# Fitting a nanobody to a DUF1934 family protein

How does a binder cover a surface where oily and charged side chains lie close together? The target, a DUF1934 family protein from a Mollicutes bacterium, offers a site built mostly of strands, with leucines, isoleucines and aromatic rings among glutamates and an arginine. Burying nonpolar surface tends to pay, while taking water from a polar group costs energy unless it finds a new partner.

Every structure here is predicted, and every verdict on binding is inferred from those predictions, with nothing measured.

Target sequence: MSKIQINSILKTSNEVIKKEFMGIIIDNKIIYDEDKIKVTILLNKDQLKMKRETSDYCISFAFSNNCTSKCVYNVKKPNMVIYLNVETKCLIIDDNRIIIEYDLYQEKELIESVMFELMYEVIR

Starting nanobody: QVQLQESGGGLVQAGGSLRLSCATSTHDLDRYTMAWFRQAPGKEREFVAVLSASGDSSDYANSVKNRFTISRDNAKNTVYLQMNSLKPEDTAVYYCAAIDLTGLILGRPNAINWGQGTQVTVSS

In silico complex, binder last:
């Protein structure tokens, strides 16, 4: 288990959001808190899974280059599940950098195009 | 903040029909997933119906299937719930919700925007 300094950039059609966090890396898993949102990223060779969870909801993503995958959005109170599709446009996983570009769909309707970049470095 | 106002509630005899409306003057609803929930006295708020931003995809609670229909008119920033074959157990306060899927992904406060509710009472 290693502590990491995280710098993230999230770009949507209307916004660019830059944030800094402290987190941990355990094997192929990155965990950090974004305010009250617990973020878990699981890294495989050519696939990335991400979960964002609060007391009110849980969102699960799977990203893989040139693939459409499911995004499951669980609203906890009241209980409701929204199913979305994710089209991964670009997934790059380097030693200390992750880049994800994806389109989010509800059925055939484009909801949002997103670019997410996460840079991290181990803190001794 | 999306400010939602429900209307169309009232007293109706069993077997009757009502049409609820949910509108806003502060935002365009064309990018929002819209939903109806209800809360009967002494019970928790429960899911009734959900409709995608385009209006092409909908889902319903089992208790209202084939009796209730959710629809939207994005040009009027309005969502409807047509309630047919009403039963005394449909008596509740009905709430409209506007769900900003991008805001939920980003973990924003106010990603789920609730209306104030409208009372539906079904007499036997």
């Amino acid at each position: 288990m290693s502590k990491i300094q995280i710098n993230s950039i999230l770009k949507t059609s209307n916004e660019v959001i830059k944030k800094e966090f402290m987190g941990i890396i355990i094997d192929n898993k990155i965990i950090y808190d974004e305010d009250k949102i617990k973020v878990t990223i699981l890294l495989n060779k050519d696939q990335l899974k991400m979960k964002r969870e609060t007391s009110d909801y849980c969102i699960s993503f799977a990203f893989s280059n040139n693939c459409t995958s499911k995004c499951v959005y669980n609203v906890k109170k009241p209980n409701m599940v929204i199913y979305l599709n994710v089209e991964t446009k670009c997934l790059i996983i380097d030693d200390n950098r992750i880049i994800i570009e994806y389109d989010l769909y509800q059925e055939k309707e484009l909801i949002e195009s997103v670019m997410f970049e996460l840079m991290y470095e181990v803190i001794r | 903040q999306v400010q939602l106002q429900e209307s169309g509630g009232g007293l109706v005899q069993a077997g009757g029909s009502l049409r609820l409306s949910c509108a806003t003057s502060t935002h365009d609803l064309d990018r929002y997933t819209m939903a109806w929930f209800r809360q009967a006295p002494g019970k928790e708020r429960e899911f009734v119906a959900v409709l995608s931003a385009s209006g092409d995809s909908s889902d319903y609670a089992n208790s209202v299937k084939n009796r209730f229909t959710i629809s939207r008119d994005n040009a009027k920033n309005t969502v409807y719930l047509q309630m047919n074959s009403l039963k005394p157990e449909d008596t509740a306060v009905y709430y409209c919700a506007a769900i900003d899927l991008t805001g939920l992904i980003l973990g924003r406060p106010n990603a789920i925007n609730w209306g104030q509710g409208t009372q539906v009472t079904v007499s036997s």

Residues are numbered sequentially along each chain, not by an antibody scheme. Target residues are always marked as such, and all others belong to the nanobody. Each round edits the template, meaning the best design so far.

## Round 1: L101I

L101, in CDR3, rests against target I82 and I111. Does L101I, which moves the side chain's branch toward the backbone, help or hurt predicted binding?

Neither, and the template stays. The isoleucine touches target Y73 and L84 instead, and L104 picks up target Y57. An equally large aliphatic group probably trades one set of nonpolar neighbors for a comparable one.

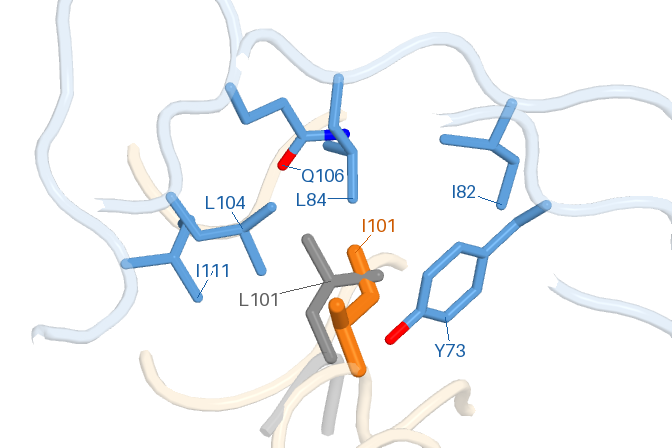
L101I beside target Y73, I82, L84 and I111, with the old side chain gray, the new one orange and target residues blue. The close-ups each come from a single predicted structure, whose polar contacts are dashed; the description keeps to bonds found in a majority of the models.

## Round 2: D56R

D56, in CDR2, has no lasting contact with the target. Does reversing its charge with D56R compromise modelled binding?

No, it is an improvement, and D56R enters the template. The arginine finds no lasting partner either, but CDR3 contacts shift. L101 gains target Y73, L104 gains target I59, and I105 exchanges target L104 for target L10, while T102 leaves target E112. Nothing at position 56 itself explains the gain.

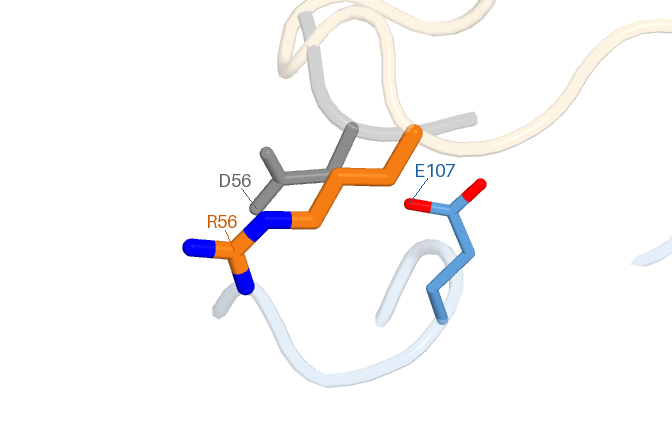
D56R shown with target E107.

## Round 3: L101F

L101 now lies against target Y73, L84 and I111. Is an aromatic ring here, L101F, predicted to be harmful or helpful?

Harmful, apparently, so leucine stays. The ring keeps those neighbors and adds target I82, while I99 loses target M80. A broad, rigid ring may fit this space less comfortably, even though it touches more of the target.

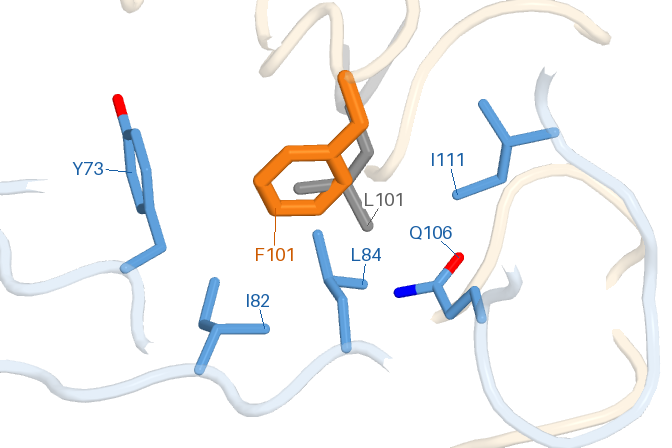
L101F among target Y73, I82, L84 and I111.

## Round 4: L101P

L101P replaces the same leucine, in contact with target Y73, L84 and I111, with a ring tied to the backbone. Does it help or hurt in the model?

It hurts and is dropped. Proline reaches only target I111. I112 gains target Y73, but I99 loses target M80 and I105 loses its backbone hydrogen bond to target R52. Shorter reach and a constrained loop are both plausible causes.

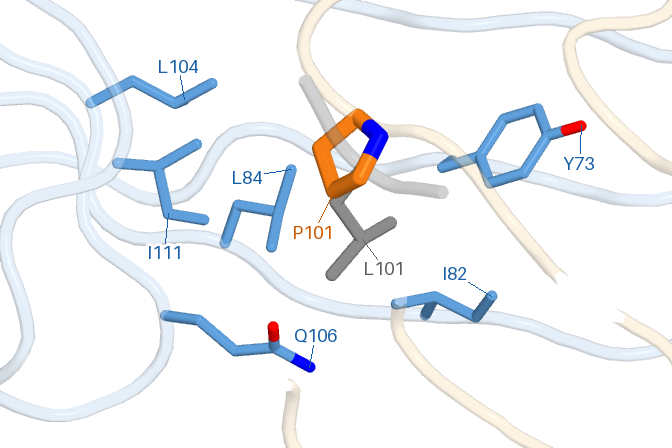
L101P with target Y73, L84 and I111.

## Round 5: G107F

G107, in CDR3, hydrogen-bonds through its backbone to target Y57. Does adding a large side chain with G107F compromise predicted binding?

Yes, it does, and glycine stays. The phenylalanine lies against target E34 and R52, the bond to target Y57 disappears, and I99 loses target M80. A ring among charged groups is probably poor compensation for that bond.

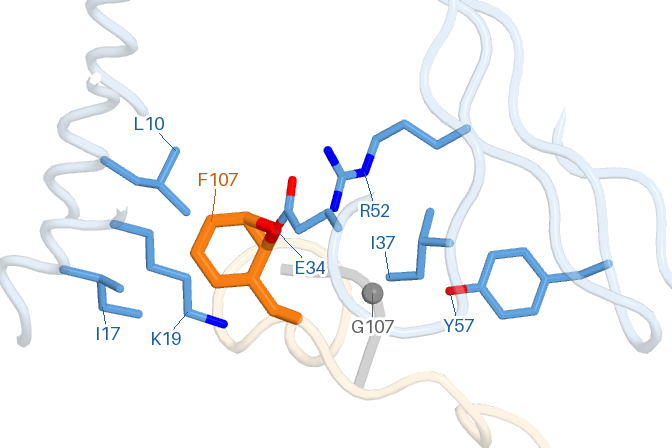
G107F near target E34, R52 and Y57.

## Round 6: G103L

Another CDR3 glycine, G103, makes a backbone hydrogen bond to target E112. Is G103L expected to be harmful or helpful?

Very harmful, apparently, and it is discarded. The binder shifts on the target and the leucine finds no lasting contact. T102 gains target E112 and I105 gains target L84, but L101, L104 and I105 lose target Y73, I59 and L10, respectively. The loop may need glycine's small size or backbone freedom here.

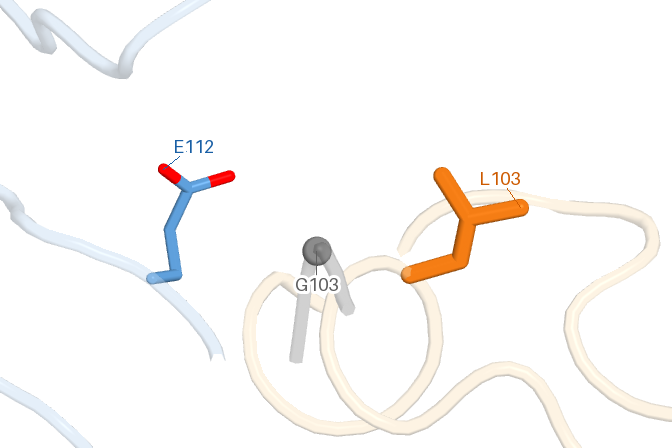
G103L beside target E112.

## Round 7: R56E

R56 has no persistent partner on the target. Does returning to a negative charge with R56E help or hurt the prediction?

Neither, so arginine remains. Glutamate also makes no persistent contact. Since opposite charges fare alike, the earlier gain from D56R is unlikely to come from positive charge alone.

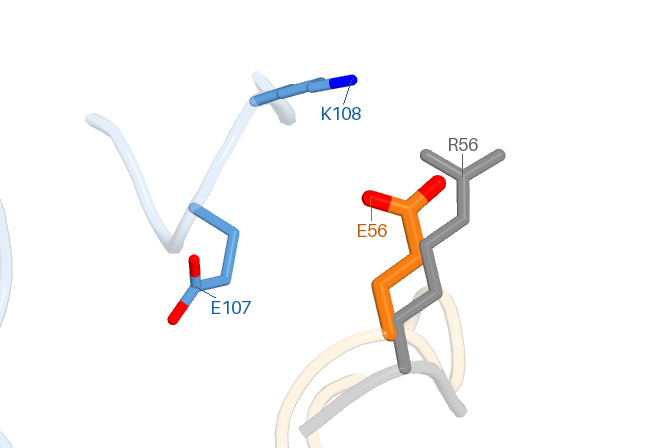
R56E with target E107 and K108.

## Round 8: L101V

L101V shortens the leucine that touches target Y73, L84 and I111. Does it compromise computed binding?

Yes, and the template is unchanged. Valine keeps target L84 and I111 but misses target Y73. T102 gains target E112 and I105 swaps target L10 for target L104, while L104 loses target I59 and I99 loses target M80. Isoleucine has the same early branch and was tolerated, so lost volume is the likelier problem.

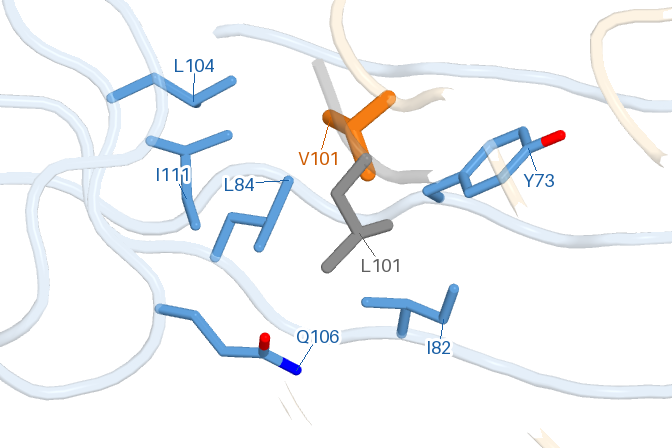
L101V with target Y73, L84 and I111.

## Round 9: I105W

I105, in CDR3, sits among target L10, M50, F61 and V114, and its backbone bonds to target R52. Is the much larger side chain of I105W harmful or helpful in the model?

Neither, apparently, and isoleucine stays. Tryptophan preserves the bond and gives up target V114, while adding side-chain contact with target R52, Y102 and F116. This pocket seems to have room for extra bulk without rewarding it.

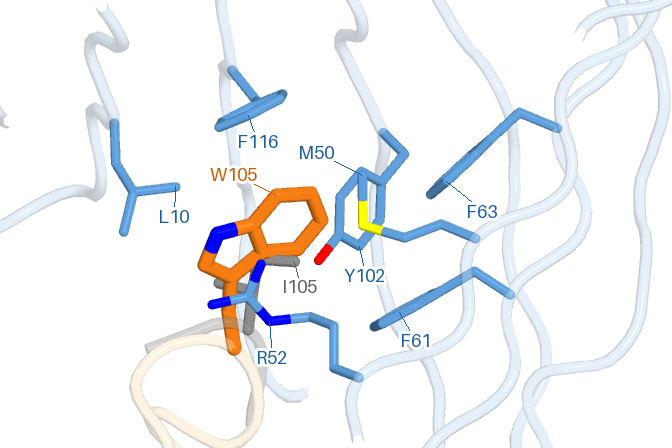
I105W among target L10, M50, R52, F61, Y102 and F116.

## Round 10: L106N

The next CDR3 residue, L106, leans on target L10. Does making it polar with L106N help or hurt predicted binding?

Neither, so the edit is not kept. Asparagine still touches target L10, though I105 loses target V114. Position 106 may be open enough to water to accept an amide.

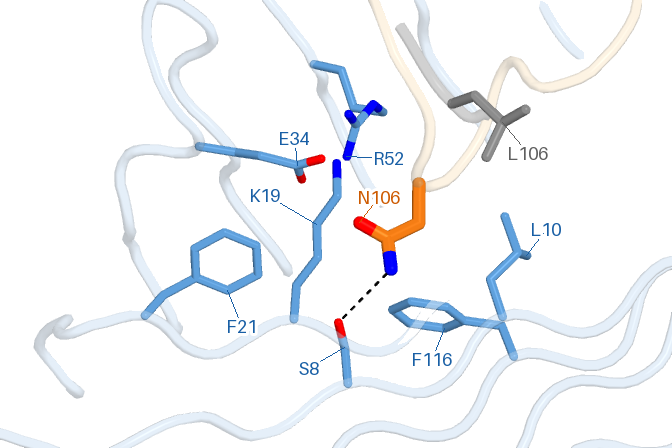
L106N near target S8, L10, K19 and F21.

## Round 11: L101D

L101D puts a carboxylate where leucine meets target Y73, L84 and I111. Does this compromise modelled binding?

Yes, severely, and leucine is retained. Aspartate only grazes target I111. L104 moves from target I59 to Y57, I105 moves from target L10 to L104, and I99 loses target M80. A short, charged group probably loses nonpolar contact and pays to shed water as well.

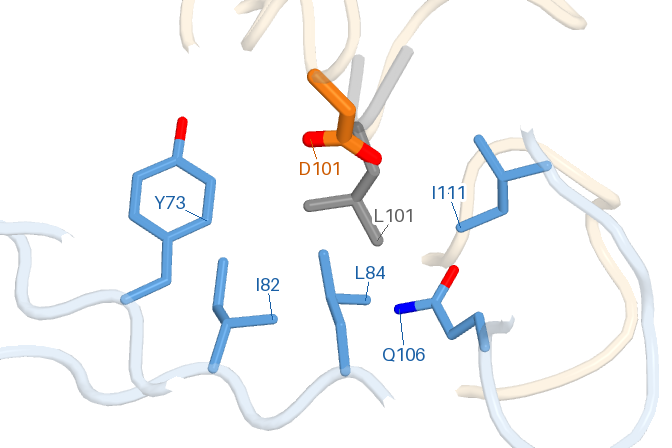
L101D with target Y73, L84 and I111.

## Round 12: L101Q

L101Q offers an uncharged amide in place of the leucine against target Y73, L84 and I111. Is it predicted to be harmful or helpful?

Very harmful, apparently, and it is set aside. Glutamine keeps target L84 and I111 and even hydrogen-bonds to target Q106. However, I105 loses target L10 and its backbone bond to target R52, and I99 loses target M80. The new bond seems not to repay placing a polar group in oily surroundings.

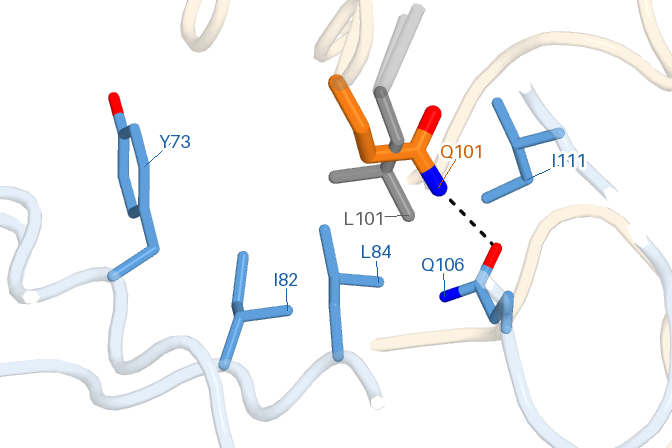
L101Q beside target L84, Q106 and I111.

## Round 13: I105V

I105V trims one carbon from the isoleucine that touches target L10, M50, F61 and V114 and bonds to target R52. Does it help or hurt the prediction?

It hurts, so isoleucine stays. Valine touches only target F61 and L104, and the backbone bond to target R52 passes to L106. L101 trades target Y73 for Q106, L104 loses target I59, and T102 gains target E112. Given that tryptophan was accepted, this pocket appears to need a minimum amount of filling.

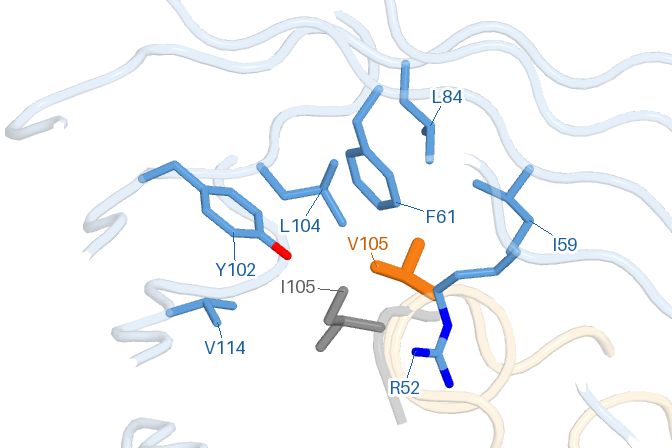
I105V with target R52, F61, L104 and V114.

## Round 14: I112L

I112, late in CDR3, rests on target V75. Does its isomer, I112L, compromise predicted binding?

No, it roughly matches the template, which stands. Leucine touches the same target valine, suggesting that this contact is insensitive to where the side chain branches.

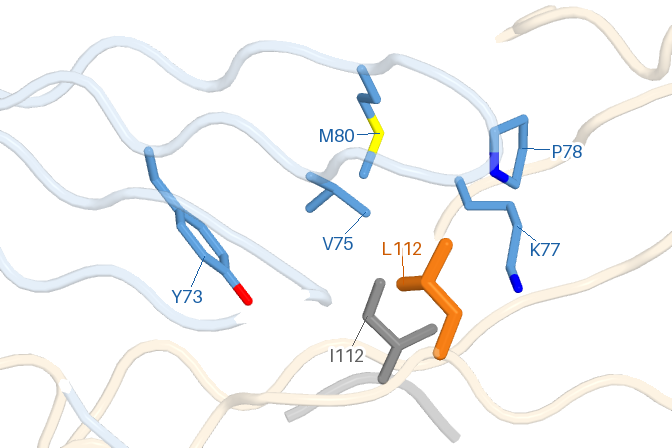
I112L beside target Y73 and V75.

## Round 15: T33V

T33, in CDR1, hydrogen-bonds to target Q106. T33V replaces its hydroxyl with a methyl group. Is that harmful or helpful to computed binding?

Very helpful, apparently, and T33V joins the template. Valine gives up the bond and settles against target I82. A35 and V50 gain target M80 as I99 leaves it, and T102 gains target E112. S57 no longer leans on target E107, nor L101 on target Y73. Removing the hydroxyl probably lets this face of the nanobody close over the target's nonpolar M80 and I82.

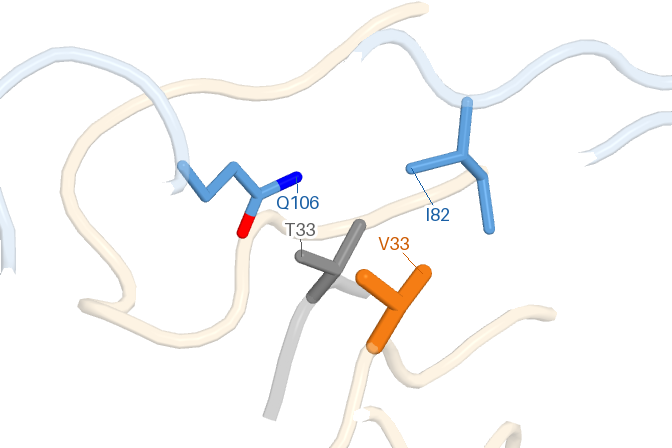
T33V with target I82 and Q106.

## Round 16: L101F

With V33 in place, L101 touches target L84 and I111. Does L101F help or hurt predicted binding in this setting?

It hurts badly, and leucine stays. The ring adds target Y73 and I82, but I99 loses target I82, and L104 loses both target F61 and its backbone bond to target R52. The ring probably makes room for itself at its neighbors' expense.

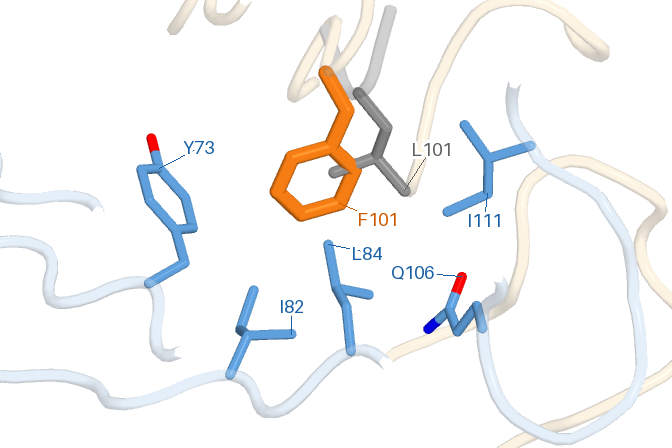
L101F on the V33 template, among target Y73, I82, L84 and I111.

## Round 17: P109E

P109, in CDR3, only brushes target D35, I37 and Y57. Does P109E compromise modelled binding?

No, it comes out about level, and proline stays. Glutamate makes no lasting contact with the target. It can probably remain in water, and the proline had little contact to lose.

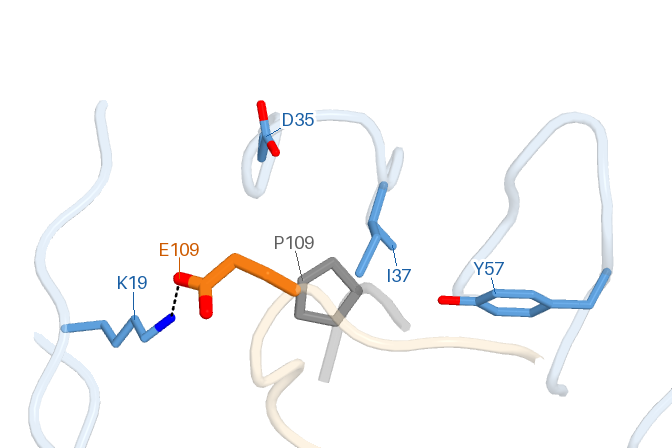
P109E near target D35, I37 and Y57.

## Round 18: L104V

L104, in CDR3, lies against target I59, F61 and Y73, with a backbone hydrogen bond to target R52. Is shortening it with L104V expected to be harmful or helpful?

Very harmful, apparently, so leucine is kept. Valine touches target Y57, I59 and Y73 but loses target F61 and the bond. The backbone bonds from G103 to target E112 and from I105 to target R52 also vanish, as does I105's contact with target M50. Leucine's reach likely holds this whole stretch of loop in place.

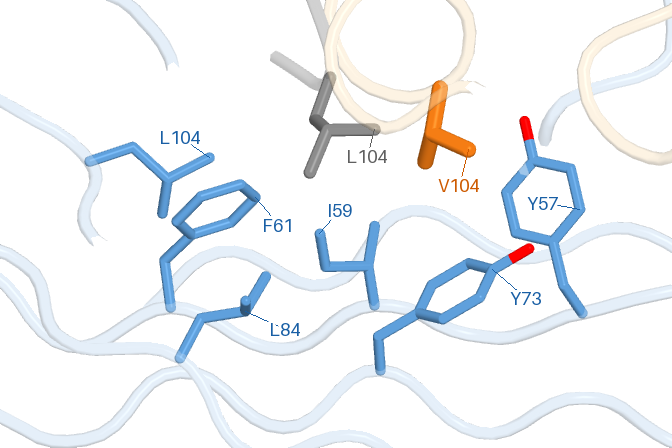
L104V among target Y57, I59, F61 and Y73.

## The resulting design

The best design carries D56R+T33V. It is predicted to bind far better than the starting nanobody, and its interface is modelled with confidence. In this model R56 does form a salt bridge with target E109, a contact not seen when the edit was introduced.

Final sequence: QVQLQESGGGLVQAGGSLRLSCATSTHDLDRYVMAWFRQAPGKEREFVAVLSASGRSSDYANSVKNRFTISRDNAKNTVYLQMNSLKPEDTAVYYCAAIDLTGLILGRPNAINWGQGTQVTVSS

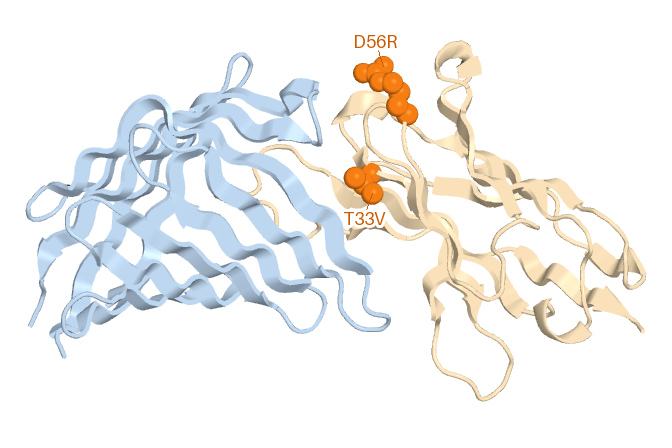
The whole final complex, with the target pale blue, the binder pale orange and the side chains that differ from the start as orange spheres.

## What this target wants

The predictions favor a CDR3 that fills the target's nonpolar surface with well-sized side chains. Position 101, against target L84 and I111, suits leucine, and isoleucine did as well on the starting design. Position 104 favors leucine over valine for reaching target F61. Position 105, among target M50, F61 and F116, takes isoleucine or tryptophan. Glycines at 103 and 107 fare better than the bulky replacements tried, and the loop's backbone bonds to target R52 and E112 look worth preserving.

Outside CDR3, the predictions favor valine over threonine at 33, against target I82, while A35, F37, F47 and V50 surround target M80. Position 56 prefers arginine to aspartate, though glutamate does about as well as arginine. Positions 106 and 109 tolerate the polar residues tried, and 112 accepts either leucine or isoleucine.

The changes to avoid, by these predictions, are polar, charged, aromatic or smaller residues at 101, shortening 104 or 105, and bulk at either glycine. An added contact or hydrogen bond counts for little when the surrounding loop loses its fit.